# Shaping a minibinder against a PepSY domain-containing protein

A proline lies within a strand of the target, a PepSY domain-containing protein from Alphaproteobacteria, with a leucine, a glycine, a glutamate and a tyrosine around it. A 79-residue minibinder lays its first helix across this stretch and its second against nearby strand residues.

Target sequence: MRFAPFLLAAVMATALPATSQAQQRPDEQNEARRDLRSGAVRPLRDIERRVLPTKQGMQYLGPEYDPAAMVYRLKFIRDGRVMFVDVDAKTGQILGESR

Starting binder: GAKLSVELTEREFDLLLEVMGTFSHQVLLEYEDEVTTVEDFKRYFRKIFEEKLHNFPLLGISKEKAYAFKEYYIAEYIP

A model of the two together, with the target as the first chain:
């Protein structure tokens, strides 16, 4: 799972089968909201508090959440490139990092 | 669709698209309770853009190109 940058506003409610990222984003947003509101995942701030100190020297770009995998992806800038750390949103376990 | 007012390389376009997508995720993750309309979403998206503007030169992207792409992105993905 490389990058899943796909939470977008509901205007992308076009359900065209042509795999437009916009058609899938509203469903992902709704599922993400349910996970966050229900407490099915650990709070993002708890994840950030654990991970960001281990990435000193890199600029923090921001978080993403993939509801299908239940993974937080924290993105950073390193050497002119975007890198990320994937974290299991249920347990807080680091699953992997891009290079 | 929306029109982009600057010329971008494929690398610049792909990076800008990825970064703006991350800002959209951040609005959902950090401002869900404050966002009830699309205009609320755009307002927080722009707020995050300004907070992170300093990152674009680190990616080799001028702030001018970032500003132009932000408006294209909002029009195309947050209409």
């Amino acid at each position: 799972m490389r990058f899943a940058p796909f939470l977008l506003a509901a205007v992308m409610a076009t359900a065209l089968p042509a795999t437009s990222q916009a058609q899938q984003r509203p469903d992902e947003q709704n599922e993400a909201r349910r996970d966050l509101r229900s407490g099915a995942v650990r709070p993002l701030r708890d994840i950030e508090r654990r991970v960001l100190p281990t990435k000193q020297g890199m600029q923090y770009l921001g978080p993403e959440y993939d509801p299908a995998a239940m993974v937080y992806r924290l993105k950073f800038i390193r050497d002119g490139r975007v890198m990320f750390v994937d974290v299991d949103a249920k347990t807080g376990q680091i699953l992997g990092e891009s290079r | 669709g929306a029109k982009l007012s600057v010329e971008l390389t494929e690398r610049e376009f792909d990076l800008l698209l990825e970064v703006m997508g991350t800002f959209s995720h951040q609005v959902l993750l950090e401002y869900e309770d404050e966002v009830t309309t699309v205009e609320d979403f755009k307002r927080y998206f722009r707020k995050i853009f300004e907070e992170k503007l300093h990152n674009f030169p680190l990616l080799g992207i001028s702030k001018e190109k970032a500003y132009a792409f932000k408006e294209y992105y909002i029009a195309e993905y947050i209409p």

All structures and effects described here are model predictions, untested by experiment. Each candidate is built from the best design so far, the incumbent, and compared with it.

## 1. His25Leu and Glu32Trp

The predicted affinity conferred by His25Leu with Glu32Trp falls far below that of the starting design. In the binder's first helix, His25 hydrogen-bonds to the backbone of target Phe6 and Tyr65, which leucine's side chain cannot do. In the following loop, tryptophan packs against target Leu36 and Arg37 but gives up the salt bridge to Arg37. The binder also shifts, and neither change can be blamed alone. Both are dropped.

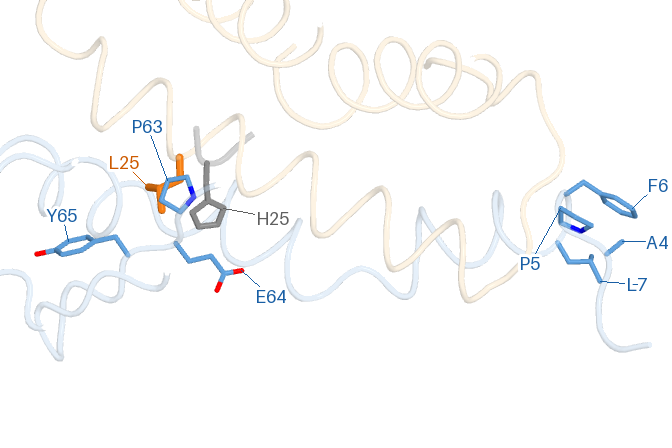
His25Leu, with the old side chain in gray, the new in orange, and target residues including Phe6, Glu64 and Tyr65 in blue. In every panel, a dashed line is a polar contact in that particular model; only those that persist from model to model count as bonds in the text.

## 2. Leu28Ile

Modelled binding by the Leu28Ile variant surpasses that of the incumbent. This first-helix residue trades contact with target Arg33 for contact with Gln29, one turn away on the same target helix. Isoleucine branches closer to the backbone, a shape that may fit this surface better. The change is carried forward.

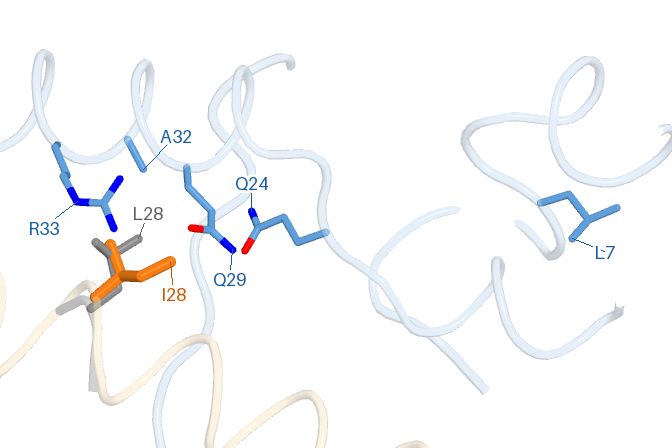
Leu28Ile beside target Gln29, Ala32 and Arg33.

## 3. Leu59His

With Leu59His, predicted affinity for the target worsens sharply. Leu59, in the binder's second helix, rests against target Ile77 and Arg81. The variant cannot be placed reliably, so its contacts are unknown, but a polar ring plausibly suits that isoleucine less well than leucine does. The incumbent stays.

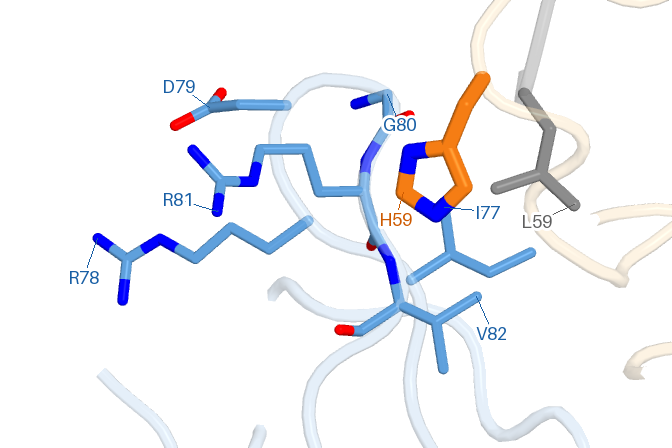
Leu59His laid onto the earlier design's pose, near target Ile77 and Arg81.

## 4. Tyr77Asn

The change is Tyr77Asn, and the binder's computed hold is neither tighter nor looser. Tyr77, in the third helix, touches target loop residues Ala22 and Gln23, whereas asparagine reaches only Ala22. The aromatic ring seems to contribute little. Tyrosine is retained.

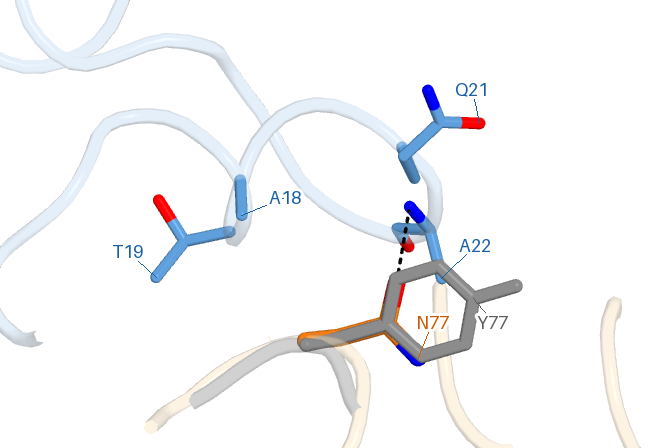
Tyr77Asn near target Gln21 and Ala22, with the old binder laid onto the new pose.

## 5. Glu30Tyr

The affinity expected from Glu30Tyr exceeds that of the incumbent. Glu30, in the binder's first helix, puts a negative charge close to target Glu48. Tyrosine instead hydrogen-bonds to that glutamate and lies against target Leu44 and Pro63. Relief of repulsion and new nonpolar packing probably both help. This candidate becomes the incumbent.

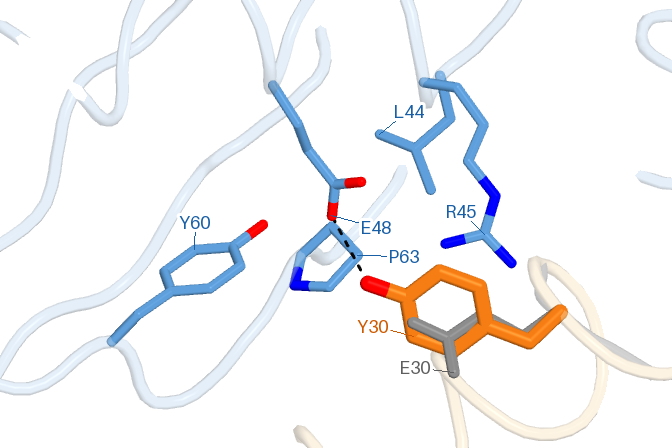
Glu30Tyr among target Leu44, Glu48 and Pro63.

## 6. His25Ile

Binding by the His25Ile variant is predicted to trail far behind that of the incumbent. Isoleucine preserves histidine's packing against target Gln24 and Glu64 but loses the hydrogen bond to the Tyr65 backbone. Leucine lost the same bond in the first candidate, suggesting that nonpolar bulk cannot replace it. Histidine stays.

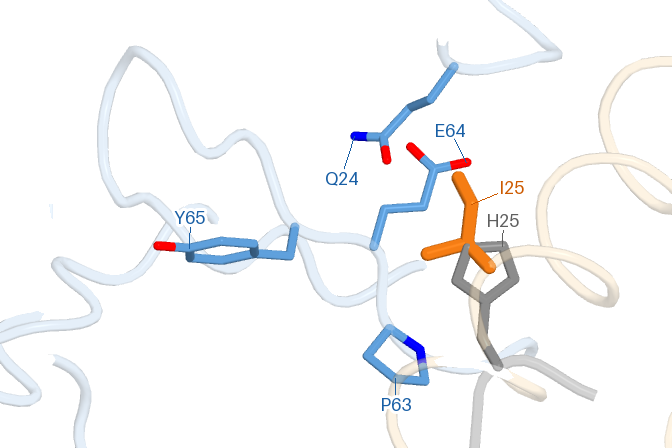
His25Ile beside target Gln24, Glu64 and Tyr65.

## 7. Tyr77Asp

With Tyr77Asp, computed affinity is essentially maintained. Aspartate touches target Phe6 in place of Ala22 and Gln23, again suggesting a tolerant position. Binder Tyr30 also loses its hydrogen bond to target Glu48, so that bond may be dispensable. The change is not kept.

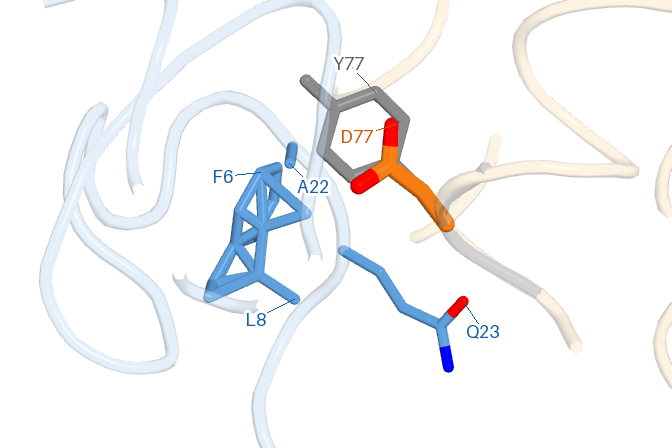
Tyr77Asp near target Phe6, Ala22 and Gln23, with the old binder laid onto the new pose.

## 8. Thr22Ser and Gln26Arg

The changes are Thr22Ser and Gln26Arg, and the modelled hold is much looser. Both lie in the binder's first helix. Threonine packs against and hydrogen-bonds to target Glu64 and Lys75, while serine engages only Glu64. Arginine keeps glutamine's bond to the target Leu61 backbone and its contact with Pro63, but leaves Gly62. This pair alone cannot show which loss matters, and both changes are set aside.

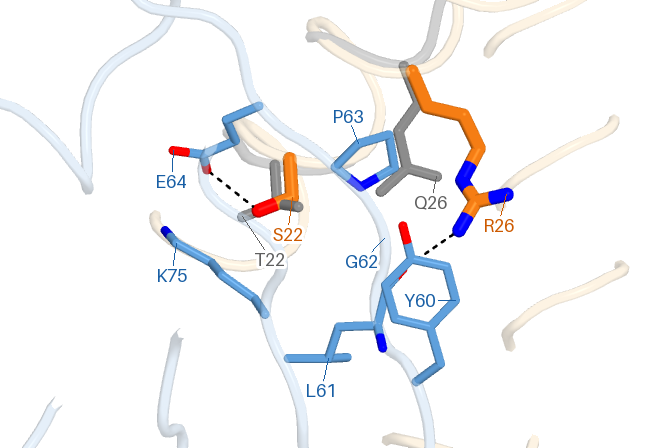
Thr22Ser and Gln26Arg along target Leu61, Gly62, Pro63, Glu64 and Lys75.

## 9. Tyr30Ala and Leu59Tyr

The predicted affinity conferred by Tyr30Ala with Leu59Tyr trails the incumbent's by a wide margin. No dependable pose emerges, so any explanation rests on the old contacts. Alanine is probably too short to reach target Leu44, Pro63 and Glu48, while tyrosine may be too bulky beside target Ile77 and Arg81. Either could be responsible, and neither is kept.

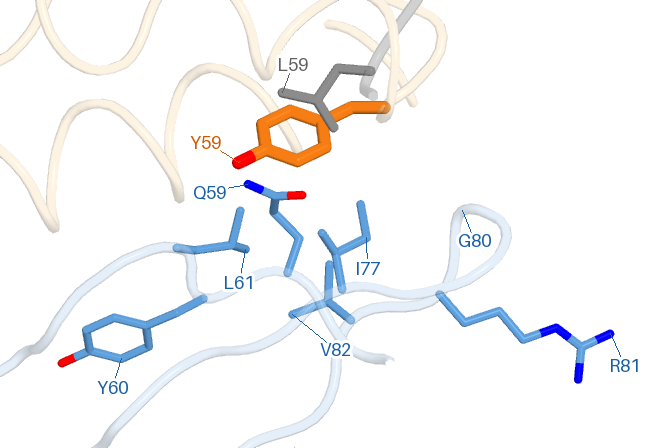
Leu59Tyr near target Ile77, Arg81 and Val82.

## 10. Leu29Trp

Computed binding by the Leu29Trp variant is far weaker than the incumbent's. From the binder's first helix, Leu29 nestles among target Leu36, Leu44, Pro63, Glu64 and Tyr65. Tryptophan reaches target Tyr72 but leaves Pro63 and Glu64. Its binder neighbours also suffer: His25 loses its bond to the target backbone, and Ile28 and Tyr30 lose packing. The large ring apparently disturbs the fit, and leucine stays.

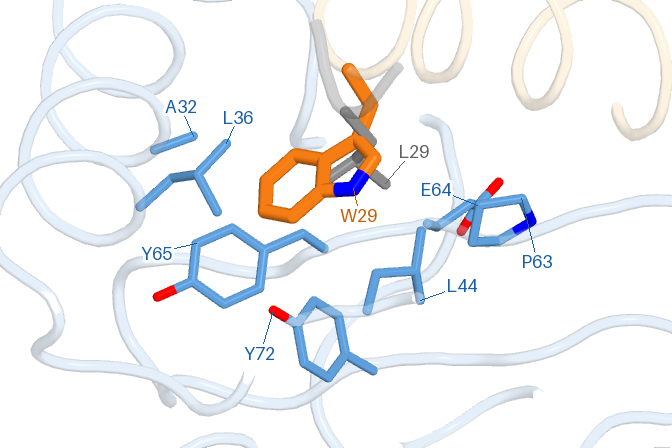
Leu29Trp among target Leu36, Leu44, Tyr65 and Tyr72.

## 11. Glu32Pro and Asn55Leu

With Glu32Pro and Asn55Leu, predicted affinity improves. In the binder's loop, proline gives up the salt bridge to target Arg37, but it touches Leu36 and its backbone accepts hydrogen bonds from Arg33 and Arg37. The backbone of binder Val35 also bonds to target Arg33.

In the second helix, leucine keeps asparagine's contact with target Leu61 while losing Ile77 and a hydrogen bond to Gln59. Proline may steady the loop, and leucine may be a better partner for a nonpolar neighbour, but the credit cannot be divided. Both are carried forward.

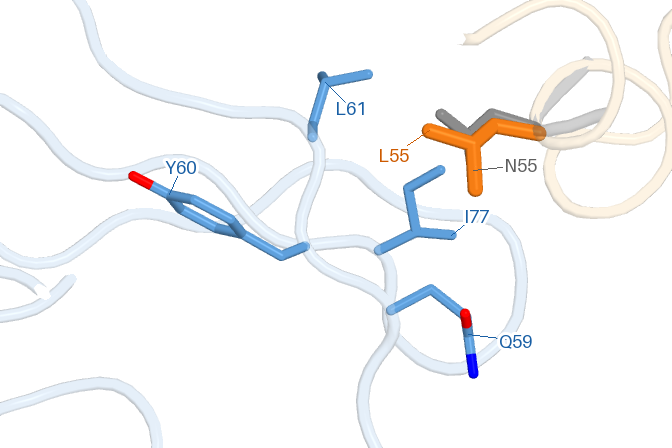
Asn55Leu near target Gln59, Leu61 and Ile77, with the old binder laid onto the new pose.

## 12. Glu7Gln and Leu8Ile

The changes are Glu7Gln and Leu8Ile, and the expected hold is about the same. These binder loop positions make no lasting contact with the target before or after, which probably explains the indifference. The incumbent stands.

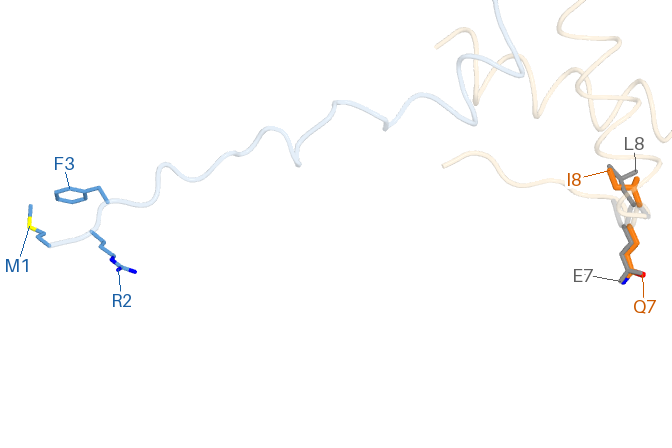
Glu7Gln and Leu8Ile with target Met1, Arg2 and Phe3.

## 13. Gln26Asn

The modelled affinity conferred by Gln26Asn roughly equals the incumbent's. Binder Gln26 hydrogen-bonds to the backbone of target Leu61 and Pro63, whereas the shorter asparagine only grazes that strand. New contacts, from binder Tyr30 to target Glu48 and from binder Lys52 to target Leu61, may compensate. Glutamine is retained.

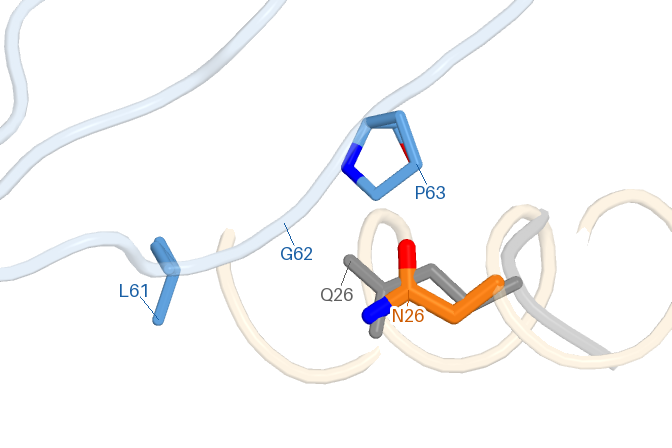
Gln26Asn beside target Leu61, Gly62 and Pro63.

## 14. Leu55Val and Tyr77Arg

Predicted binding by the variant with Leu55Val and Tyr77Arg resembles that of the incumbent. Valine keeps the contact with target Leu61 and adds Gln59 and Ile77, while arginine only brushes target Gln23, where tyrosine had packed. Both changes may be tolerated, or their effects may cancel. Neither is adopted.

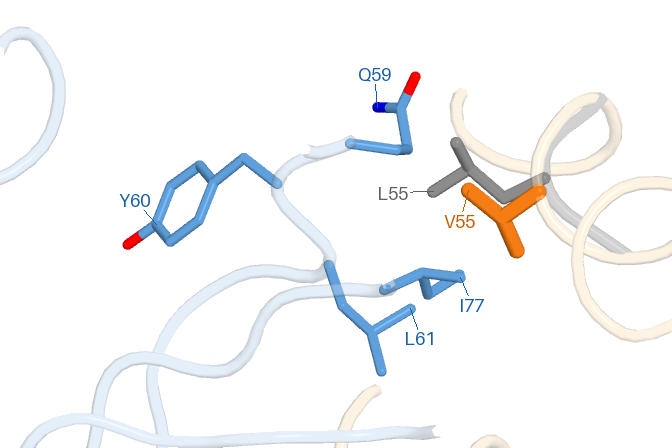
Leu55Val among target Gln59, Leu61 and Ile77.

## 15. Lys3Gly and Leu29Phe

With Lys3Gly and Leu29Phe, computed affinity worsens greatly. Binder loop position 3 has no stable target contact in either form. Phenylalanine gains target Leu44 and Tyr72 but leaves Glu64, and binder His25 again loses its bond to the target Tyr65 backbone. The resemblance to tryptophan points to crowding at position 29, although an effect of glycine is not excluded. Both are dropped.

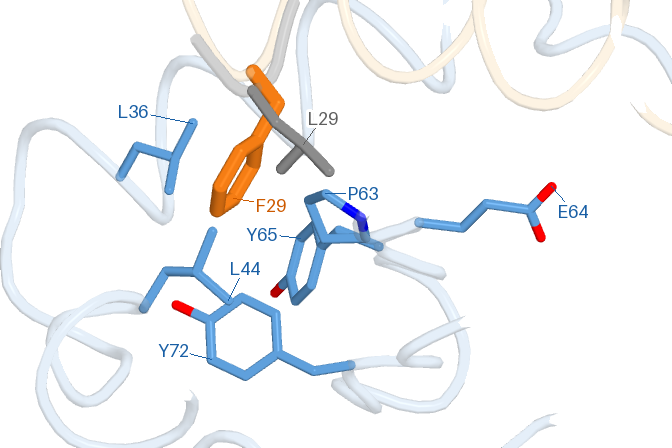
Leu29Phe among target Leu36, Leu44, Pro63, Tyr65 and Tyr72.

## 16. Thr22Ser

The change is Thr22Ser alone, and the predicted hold is neither tighter nor looser. Serine again keeps the hydrogen bond and packing with target Glu64 while losing Lys75. This suggests that Gln26Arg, alone or in combination, caused the eighth candidate's decline, though the incumbent has changed since then. Threonine stays.

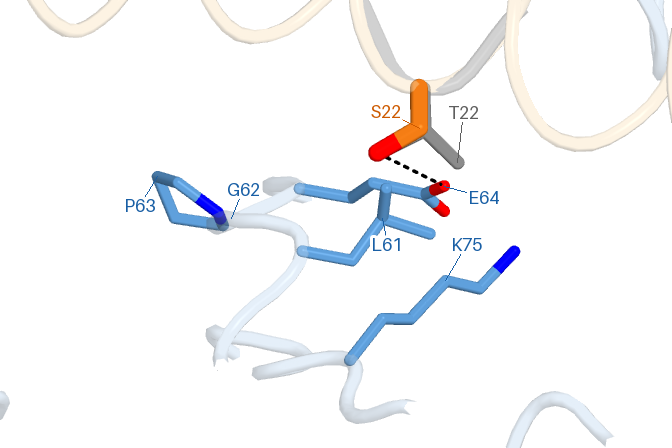
Thr22Ser beside target Glu64 and Lys75.

## 17. Tyr30Lys

The affinity expected from Tyr30Lys falls far short of the incumbent's. Tyrosine lies against target Leu44 and Pro63, whereas lysine finds no steady partner and the binder shifts. Although lysine could in principle pair with target Glu48, opposite charge appears to be no substitute for the ring's packing. Tyrosine is retained.

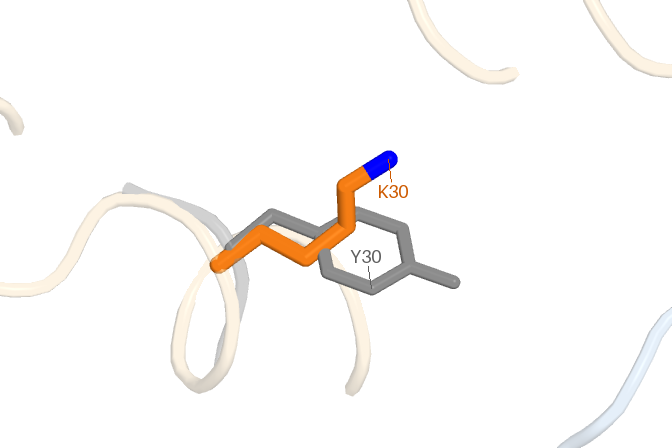
Tyr30Lys, with the old binder laid onto the new pose and no target residue close enough to be drawn.

## What the target wants from a binder

The best design overall is candidate 11, which carries Leu28Ile, Glu30Tyr, Glu32Pro and Asn55Leu. It is predicted to bind far better than the start, and its interface is modelled with confidence.

Final binder: GAKLSVELTEREFDLLLEVMGTFSHQVILYYPDEVTTVEDFKRYFRKIFEEKLHLFPLLGISKEKAYAFKEYYIAEYIP

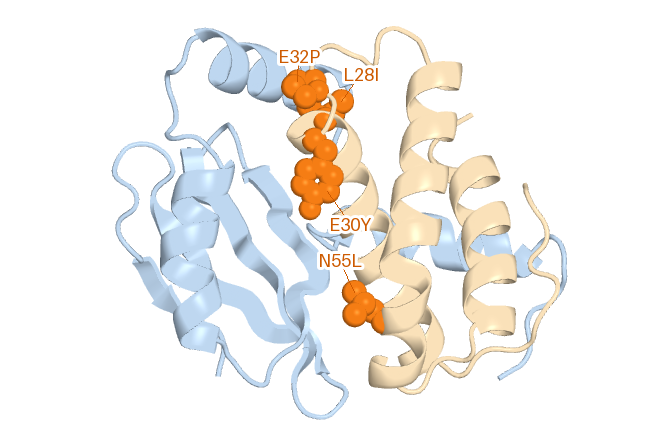
The whole final complex, with the target in pale blue, the binder in pale orange and side chains that differ from the start as orange spheres.

The predictions favor an interface carried by the binder's first helix. Histidine at position 25 bonds to the target Tyr65 backbone, and isoleucine at 28 meets target Gln29 and Arg33. Leucine at 29 fits between target Leu36 and the strand bearing Pro63, while tyrosine at 30 covers target Leu44 and Pro63. At 22, either threonine or serine supplies a hydroxyl for target Glu64.

Beyond that helix, the models favor proline at 32 together with leucine at 55, facing the target's helical arginines and Leu61 respectively, and leucine at 59 against target Ile77. Binder positions 7, 8 and 77 appear tolerant of the changes tried.

The predictions argue against aliphatic residues at binder position 25, aromatic rings at 29, either charge at 30 and histidine at 59. Arginine at 26 and tyrosine at 59 are also suspect, though each appears only alongside another change.